A negatively charged aspartate stands out on one helix of the target, a monooxygenase from Actinomycetes, amid a mostly nonpolar patch of alanine, glycine, leucine and proline. A 72-residue helical minibinder is modelled against this site.

Target sequence: MYVRIVTFALADLSPEDYTAHAEQIAGAFTAWPGLLSKVWLADPATNTYGGVYVFESRDAAQASRETAVFAGLLDSPHFTELSIREFDVLDGPTAVTGGALTGR

Starting binder: MTRFELFRAILRLHKEVAPRYPSNTWWEVMLALEHFEDVGELERLLETLRRGQTDRGAFEEALRIAREKAAQ

Folding the sequences together gives this model.
């Protein structure tokens, strides 16, 4: 499994409008081959939003970087302080804690 | 240009004119682009947008084309 963590701050977009747009685009992620889950993040107190993506493989994550949705993330006029970090999963300790990230 | 490079070029051009349009237009363009598999179609869309940088009508025509594609 392979994890992507994205965070950003909103510009010229209210949190309510962001949530409405997120609901409109959430379906597009269900078409991403090998995306196992995405948790959508919000911290209004710090104007910080984002997502935690779990991919079945590094190759699935790589394929997702070629989508219009990913291009929109990179070039959005509404996202500042964009941070994208990707990680392999430590299988041993993850299994001990019963993490939802471990594959069957 | 690759398909991904065309996505970025189209979205960046839209971003240059975004202050003239409702904010939800960005999301509409982004979602519509996923329906373009043909690099040639994306190249034509980009050329239409470039010609209409100073003309809202050409940009709105590009959005109409993209919406028609998404409806197929």
């Amino acid at each position: 499994m392979y994890v992507r963590i994205v965070t950003f701050a909103l510009a010229d977009l209210s949190p309510e409008d962001y949530t409405a747009h997120a609901e409109q685009i959430a379906g597009a992620f269900t078409a991403w081959p090998g995306l196992l889950s995405k948790v959508w993040l919000a911290d209004p107190a710090t104007n910080t939003y984002g997502g935690v993506y779990v991919f079945e493989s590094r190759d699935a994550a790589q394929a997702s970087r070629e989508t219009a949705v990913f291009a929109g993330l990179l070039d959005s006029p509404h996202f500042t302080e964009l941070s994208i970090r990707e990680f392999d999963v430590l299988d041993g300790p993850t299994a001990v804690t019963g993490g939802a990230l471990t594959g069957r | 240009m690759t398909r991904f490079e065309l996505f970025r070029a189209i979205l960046r051009l839209h971003k240059e004119v975004a202050p003239r349009y409702p904010s939800n237009t960005w999301w509409e363009v982004m979602l519509a682009l996923e329906h373009f598999e043909d690099v040639g179609e994306l190249e034509r869309l980009l050329e239409t947008l470039r010609r209409g940088q100073t003309d809202r009508g050409a940009f709105e025509e590009a959005l109409r084309i993209a919406r028609e594609k998404a409806a197929q």

All structures and outcomes here are computational predictions, not measurements.

The aspartate is Asp75, and the binder's first helix meets it with Arg8, Arg12 and Lys15. The second helix adds Trp26, Trp27, Met30, Leu31 and Glu34 to the interface. Each round alters the best design so far, called the reference, which is initially the starting binder.

## Round 1: Phe7 to Trp

Binder Phe7, in the first helix, rests against target Thr67 and Ala68. The Trp variant shows greatly reduced predicted binding. Trp reaches the same residues, but binder Met30 loses contact with target Gly72, and binder Glu34 loses its hydrogen bond to the target's Val69 backbone. The larger ring may crowd the second helix out of place.

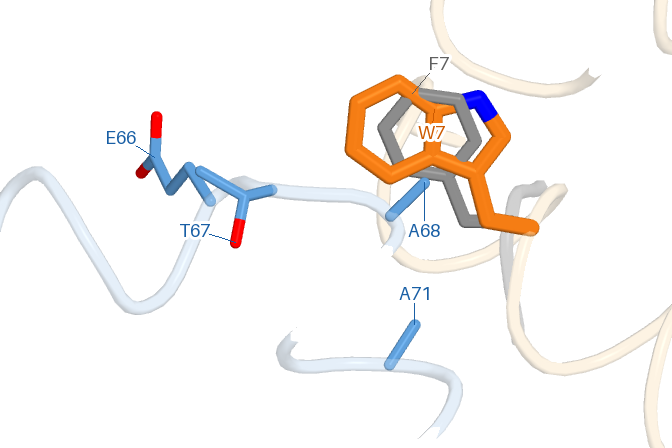
Phe7 to Trp near Thr67 and Ala68, with the old side chain gray, the new one orange and target residues blue. In every panel, a dashed line is a polar contact in that particular model; some don't hold up in repeat predictions, and the text doesn't count them.

## Round 2: Leu33 to Glu

Binder Leu33, in the second helix, only grazes target Ala68. If you replace it with Glu, predicted binding falls sharply. The variant cannot be placed reliably on the target, so there are no contacts to interpret. Leucine may support the binder's own fold in a way a charged residue cannot.

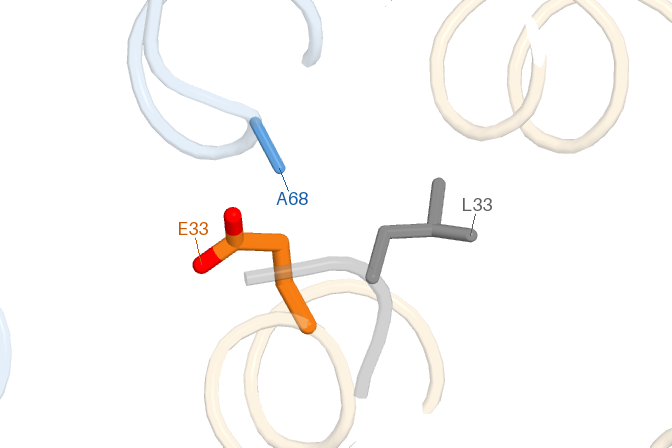
Leu33 to Glu beside target Ala68.

## Round 3: Trp26 to Asn

Binder Trp26, early in the second helix, lies across target Gly72, Asp75, Ser76 and Pro77. I'd call Asn a heavy loser for predicted binding. It makes no consistent target contact, and binder Lys15 loses its hydrogen bond to the Asp75 backbone. Glycine leaves the target's backbone exposed, and a broad, flat ring probably covers it as a short side chain cannot.

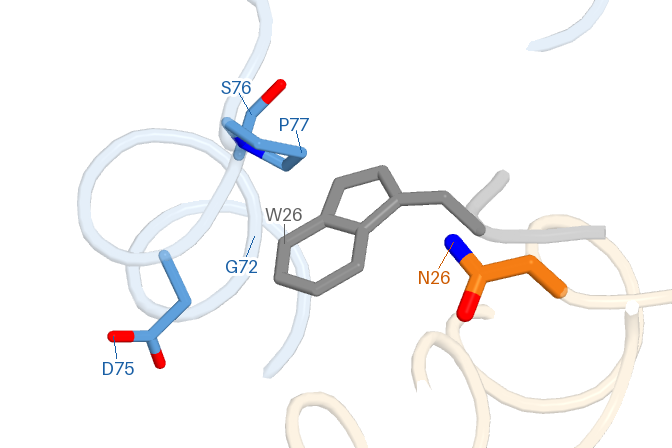
Trp26 to Asn, with target Gly72, Asp75, Ser76 and Pro77.

## Round 4: Phe4 to Met

Binder Phe4, near the start of the first helix, touches target Arg65, Glu66, Phe70 and Ala71. The Met variant shows reduced binding in the model. It keeps these contacts except for Arg65. Methionine is also hydrophobic, but its thin, flexible chain likely fills this spot less well than a ring.

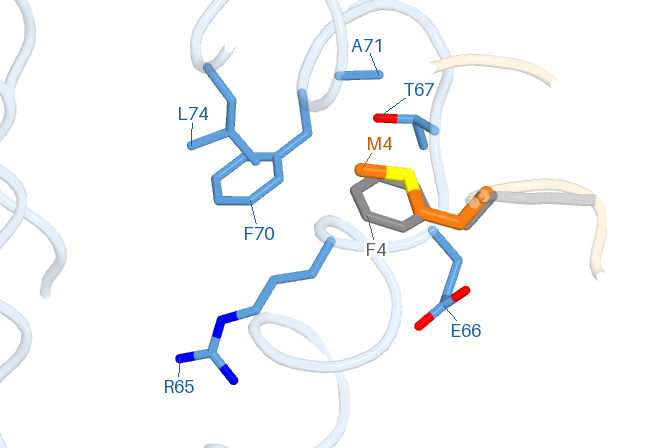
Phe4 to Met among target Arg65, Glu66, Phe70 and Ala71.

## Round 5: Arg8 to His

Binder Arg8, in the first helix, leans on target Leu74 and forms a salt bridge with Asp75. If you put His here, computed binding goes down. Histidine touches Ala71, Leu74 and Asp75 and hydrogen-bonds to Asp75, but the salt bridge is gone. A mostly uncharged ring seems an incomplete substitute for arginine's positive charge.

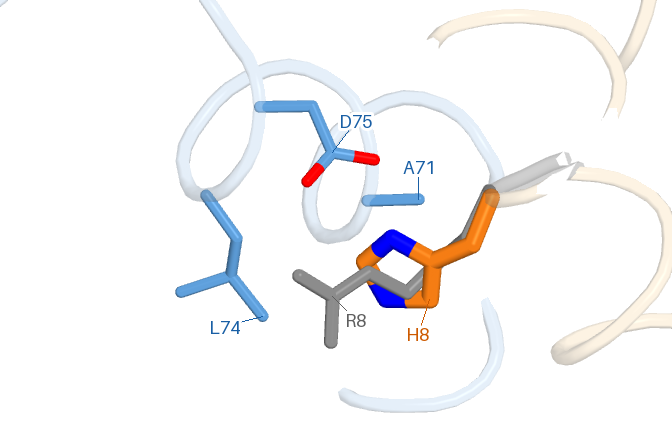
Arg8 to His, with target Ala71, Leu74 and Asp75.

## Round 6: Ala62 to Phe

Binder Ala62 sits in the fourth helix and has no regular contact with the target. I'd call Phe a winner for predicted binding, and this variant becomes the reference. Phe makes no regular contact either, so the interface does not explain the gain. It might improve packing within the binder.

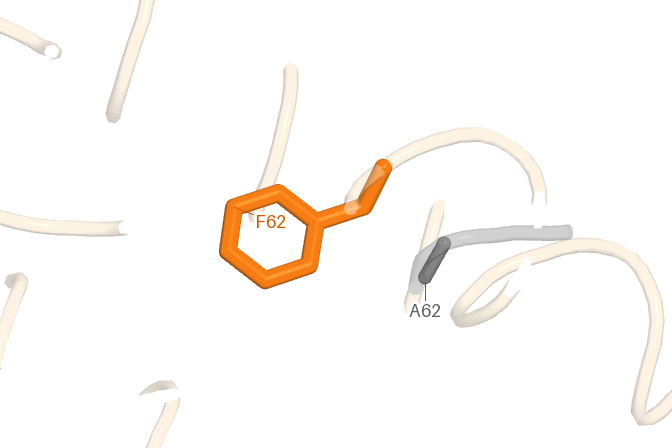
Ala62 to Phe, with no target residue near enough to draw.

## Round 7: Lys15 to Arg

Binder Lys15, late in the first helix, hydrogen-bonds to the backbone of target Asp75 and lies against Pro77. The Arg variant shows essentially unchanged predicted binding, so the reference keeps Lys. Arginine makes the same contacts, suggesting that either long hydrogen-bond donor can serve.

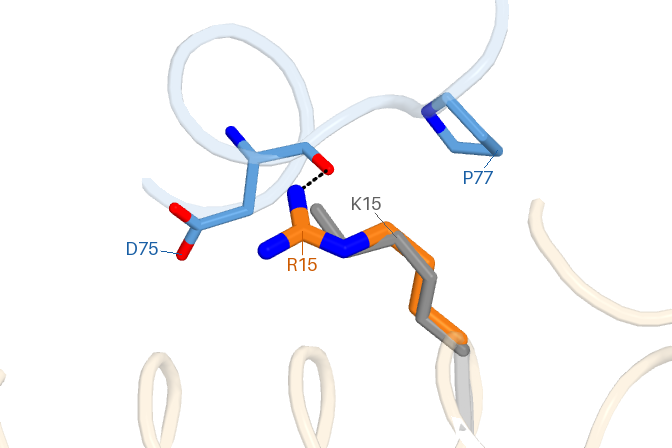
Lys15 to Arg beside target Asp75 and Pro77.

## Round 8: Arg8 to Gly

In the current reference, binder Arg8 touches target Ala71 and Leu74 and pairs with Asp75. If you swap in Gly, modelled binding drops steeply. Glycine merely brushes Ala71 and Asp75. His kept some packing and a hydrogen bond, whereas Gly gives up the whole side chain and may also loosen the helix, which could explain the larger loss.

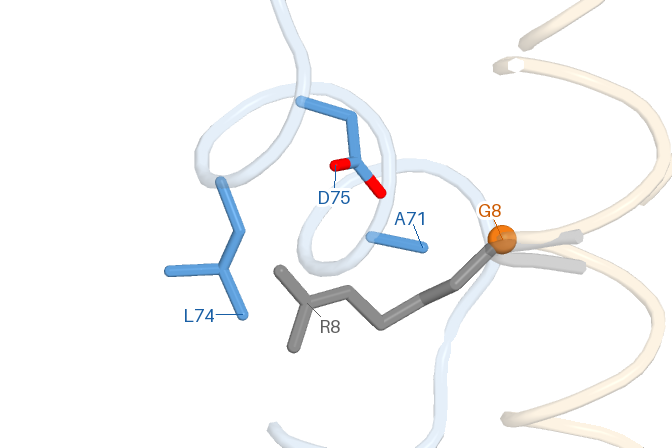
Arg8 to Gly, with target Ala71, Leu74 and Asp75.

## Round 9: Phe4 to Lys

Binder Phe4 still sits against target Arg65, Glu66, Phe70 and Ala71. I'd call Lys a loser for predicted binding. It forms a salt bridge with Glu66 but leaves the other residues behind. An exposed charge pair apparently does not repay the lost packing; as with Met, a flexible chain falls short of the ring.

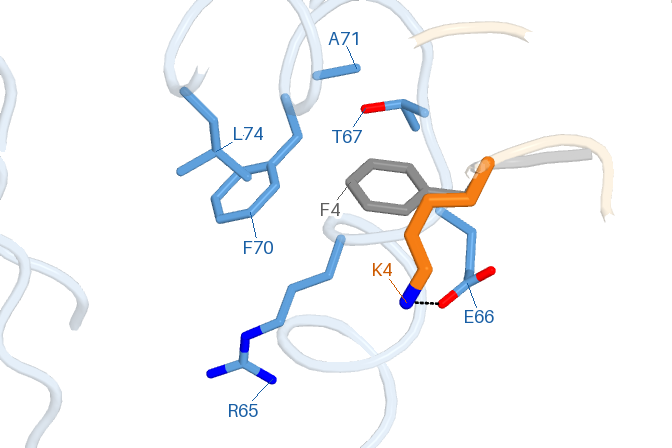
Phe4 to Lys among target Arg65, Glu66, Phe70 and Ala71.

## Round 10: Trp26 to Ala

Binder Trp26 covers target Gly72, Asp75, Ser76 and Pro77. The Ala variant shows much weaker predicted binding. Alanine reaches only Pro77, and hydrogen bonds vanish from binder Lys15 to target Asp75 and from binder Trp27 to target His21. New contacts, including binder Ser23 with target His78 and binder Asn24 with target His21, do not compensate. Since polar Asn and nonpolar Ala both fare badly, the missing ring is the likely cause.

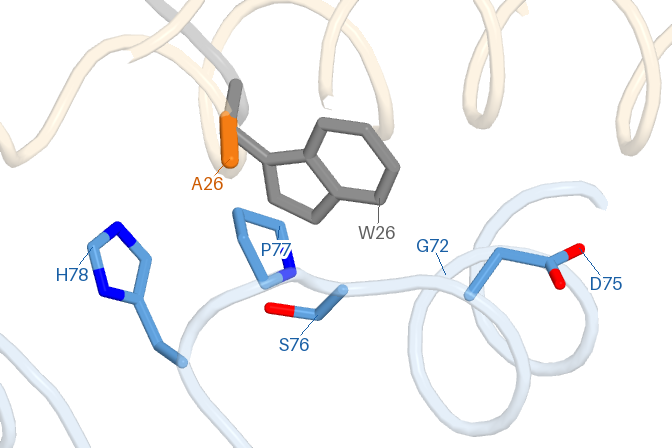
Trp26 to Ala, with target Gly72, Asp75, Ser76, Pro77 and His78.

## Round 11: Leu31 to Ile

Binder Leu31, in the second helix, meets target Ile25. If you change it to Ile, predicted binding goes up, and the replacement joins the reference. Ile also meets Ile25; elsewhere, binder Arg8 gains packing against Asp75 while binder Glu34 loses its bond to the Val69 backbone. The different branching may fit better, though the contacts give no clear reason.

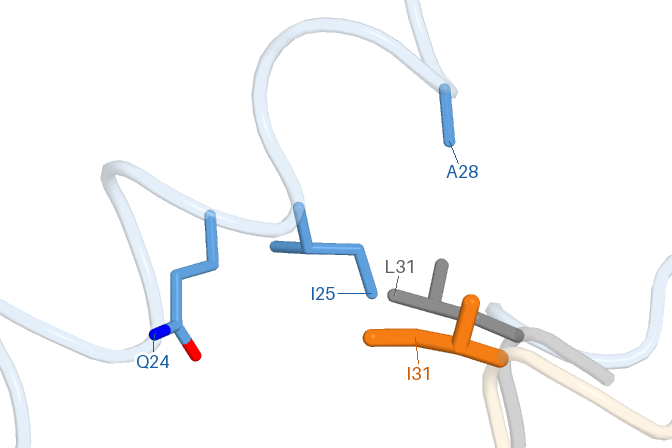
Leu31 to Ile near target Gln24, Ile25 and Ala28.

## Round 12: Glu34 to His

Binder Glu34, in the second helix, touches target Thr67 and Ala68 and hydrogen-bonds to the Ala68 backbone. I'd call His a major loser for computed binding. It keeps a backbone bond to Ala68 and touches Ala68 and Val69, but leaves Thr67, while binder Met30 parts from target Ile25. Ala68 and Val69 begin a helical stretch, where free backbone NH groups probably favor a negatively charged partner.

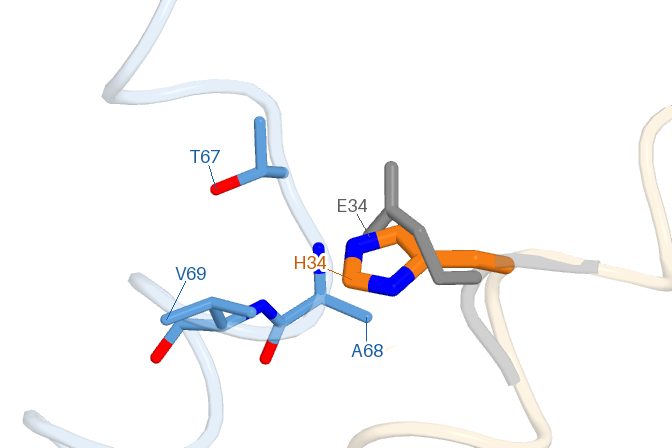
Glu34 to His beside target Thr67, Ala68 and Val69.

## Round 13: Lys15 to Arg, Trp27 to Phe and Arg44 to Glu

Binder Lys15 contacts target Asp75 and Pro77. Binder Trp27 touches target Tyr18, His21 and Phe79 and hydrogen-bonds to His21, while binder Arg44, in the third helix, has no lasting target contact. The triple variant shows improved predicted binding and becomes the reference.

Arg15 preserves the lysine's contacts, and Glu44 stays clear of the target. Phe27 settles against target Leu13, His21, Ile25 and His78, and binder Asn24 gains a hydrogen bond to His78. The smaller ring may nest better, and Arg15 alone was neutral earlier, but no single replacement can be credited.

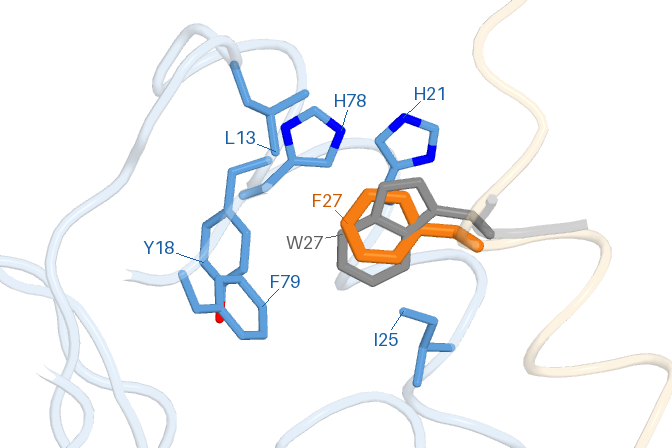
Trp27 to Phe among target Leu13, Tyr18, His21, Ile25, His78 and Phe79.

## Round 14: Arg15 to Leu

Binder Arg15 bonds to the target's Asp75 backbone and rests on Pro77. If you make it Leu, predicted binding falls a long way. Only the Pro77 contact survives, and binder Asn24 and Trp26 lose hold of target His78 and Gly72, respectively. Unlike Lys or Arg, a leucine side chain cannot donate a hydrogen bond, which likely matters here.

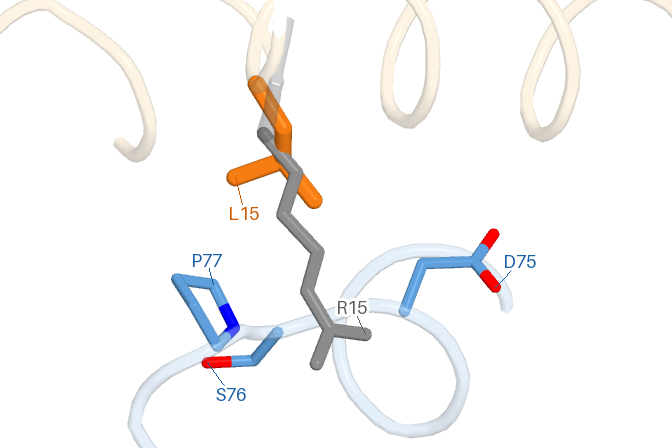
Arg15 to Leu beside target Asp75, Ser76 and Pro77.

## Round 15: Asn24 to Asp

Binder Asn24, in the loop before the second helix, hydrogen-bonds to target His78. I'd call Asp neutral for predicted binding, and the reference keeps Asn. The His78 bond persists, and binder Glu34 regains its bond to the Val69 backbone. Both side chains can accept a hydrogen bond, so the added charge seems to matter little.

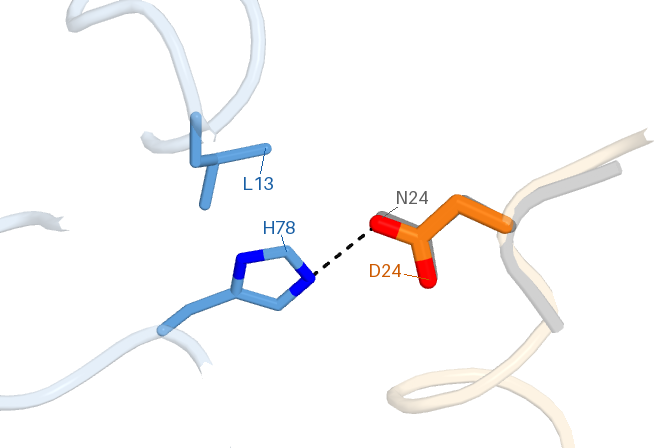
Asn24 to Asp near target Leu13 and His78.

## Round 16: Glu34 to Val

Binder Glu34 lies against target Thr67 and Ala68, bonded to the latter's backbone. The Val variant shows sharply reduced binding in the model. Valine only skims target Ala28, Ala68 and Val69, and binder Arg8 loses packing on Ala71 and Asp75. New contacts from binder Trp26, Phe27 and Ile31 do not make up the difference. Together with His, this suggests that the position needs glutamate's reach and charge.

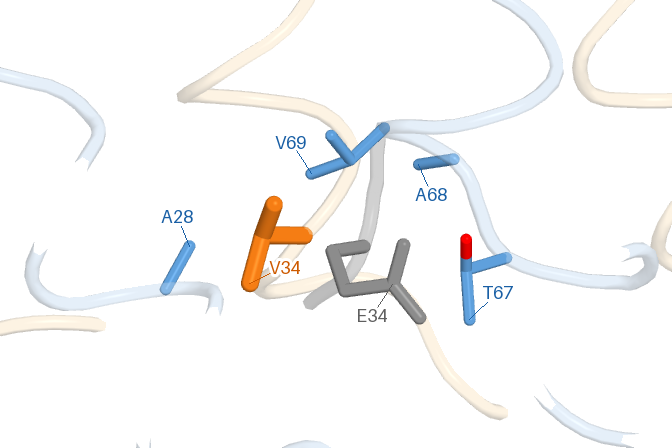
Glu34 to Val, with target Ala28, Thr67, Ala68 and Val69.

## Round 17: Phe7 to Trp

Binder Phe7 still touches target Thr67 and Ala68, now in a reference that has changed since round 1. If you make it Trp here, predicted binding again drops sharply. Trp keeps both contacts, and binder Trp26 and Phe27 pick up target His78 and Phe79, respectively. However, binder Phe4 leaves target Phe70 and binder Arg8 loses packing on Asp75. In both backgrounds, the extra bulk appears to displace its neighbors.

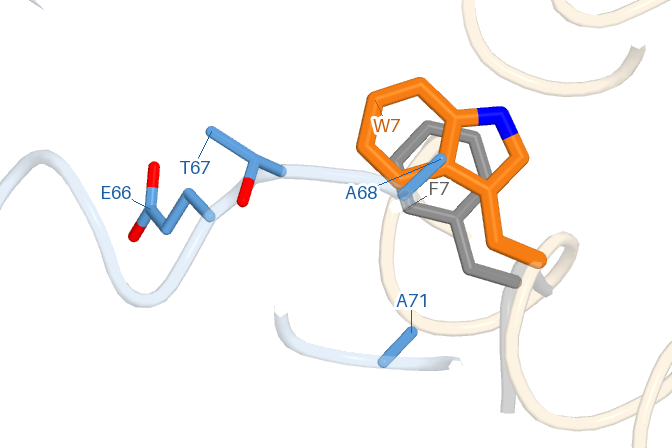
Phe7 to Trp near target Glu66, Thr67, Ala68 and Ala71.

## What the target wants

The best design is the reference from round 13, carrying Lys15 to Arg, Trp27 to Phe, Leu31 to Ile, Arg44 to Glu and Ala62 to Phe. It is predicted to bind far better than the start, with a confidently modelled interface.

Final binder: MTRFELFRAILRLHREVAPRYPSNTWFEVMIALEHFEDVGELEELLETLRRGQTDRGAFEEFLRIAREKAAQ

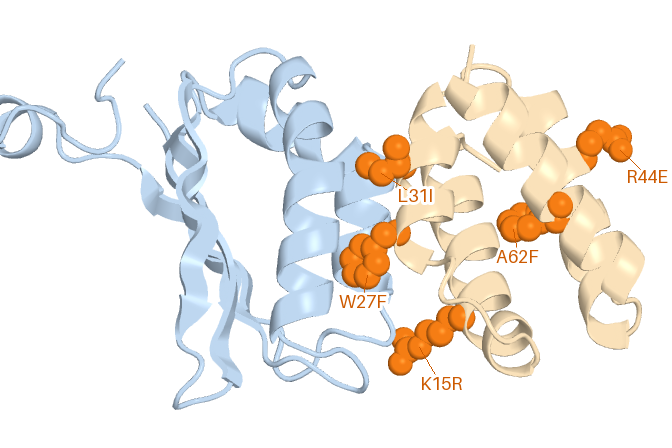
The final complex, with the target pale blue, the binder pale orange and the replaced side chains as orange spheres.

Around target Asp75, the predictions favor Arg at binder position 8 for a salt bridge, and Lys or Arg at 15 for a backbone hydrogen bond. They favor Trp26 over the target's Gly72 to Pro77 stretch, Phe4 against Phe70 and Ala71, Phe7 against Thr67 and Ala68, and Glu34 at the Ala68 backbone. Binder Leu11, Arg12 and Met30 also line the interface but go untested.

Near target Ile25, they prefer Ile to Leu at binder position 31 and accommodate Phe at 27, though only as part of a combined change. Asn or Asp at 24 suits target His78, and Phe62 helps without touching the target.

The predictions argue against shrinking binder Trp26, enlarging Phe7, trading Phe4 for a flexible chain, putting Glu at 33, or removing the charged groups at 8, 15 and 34.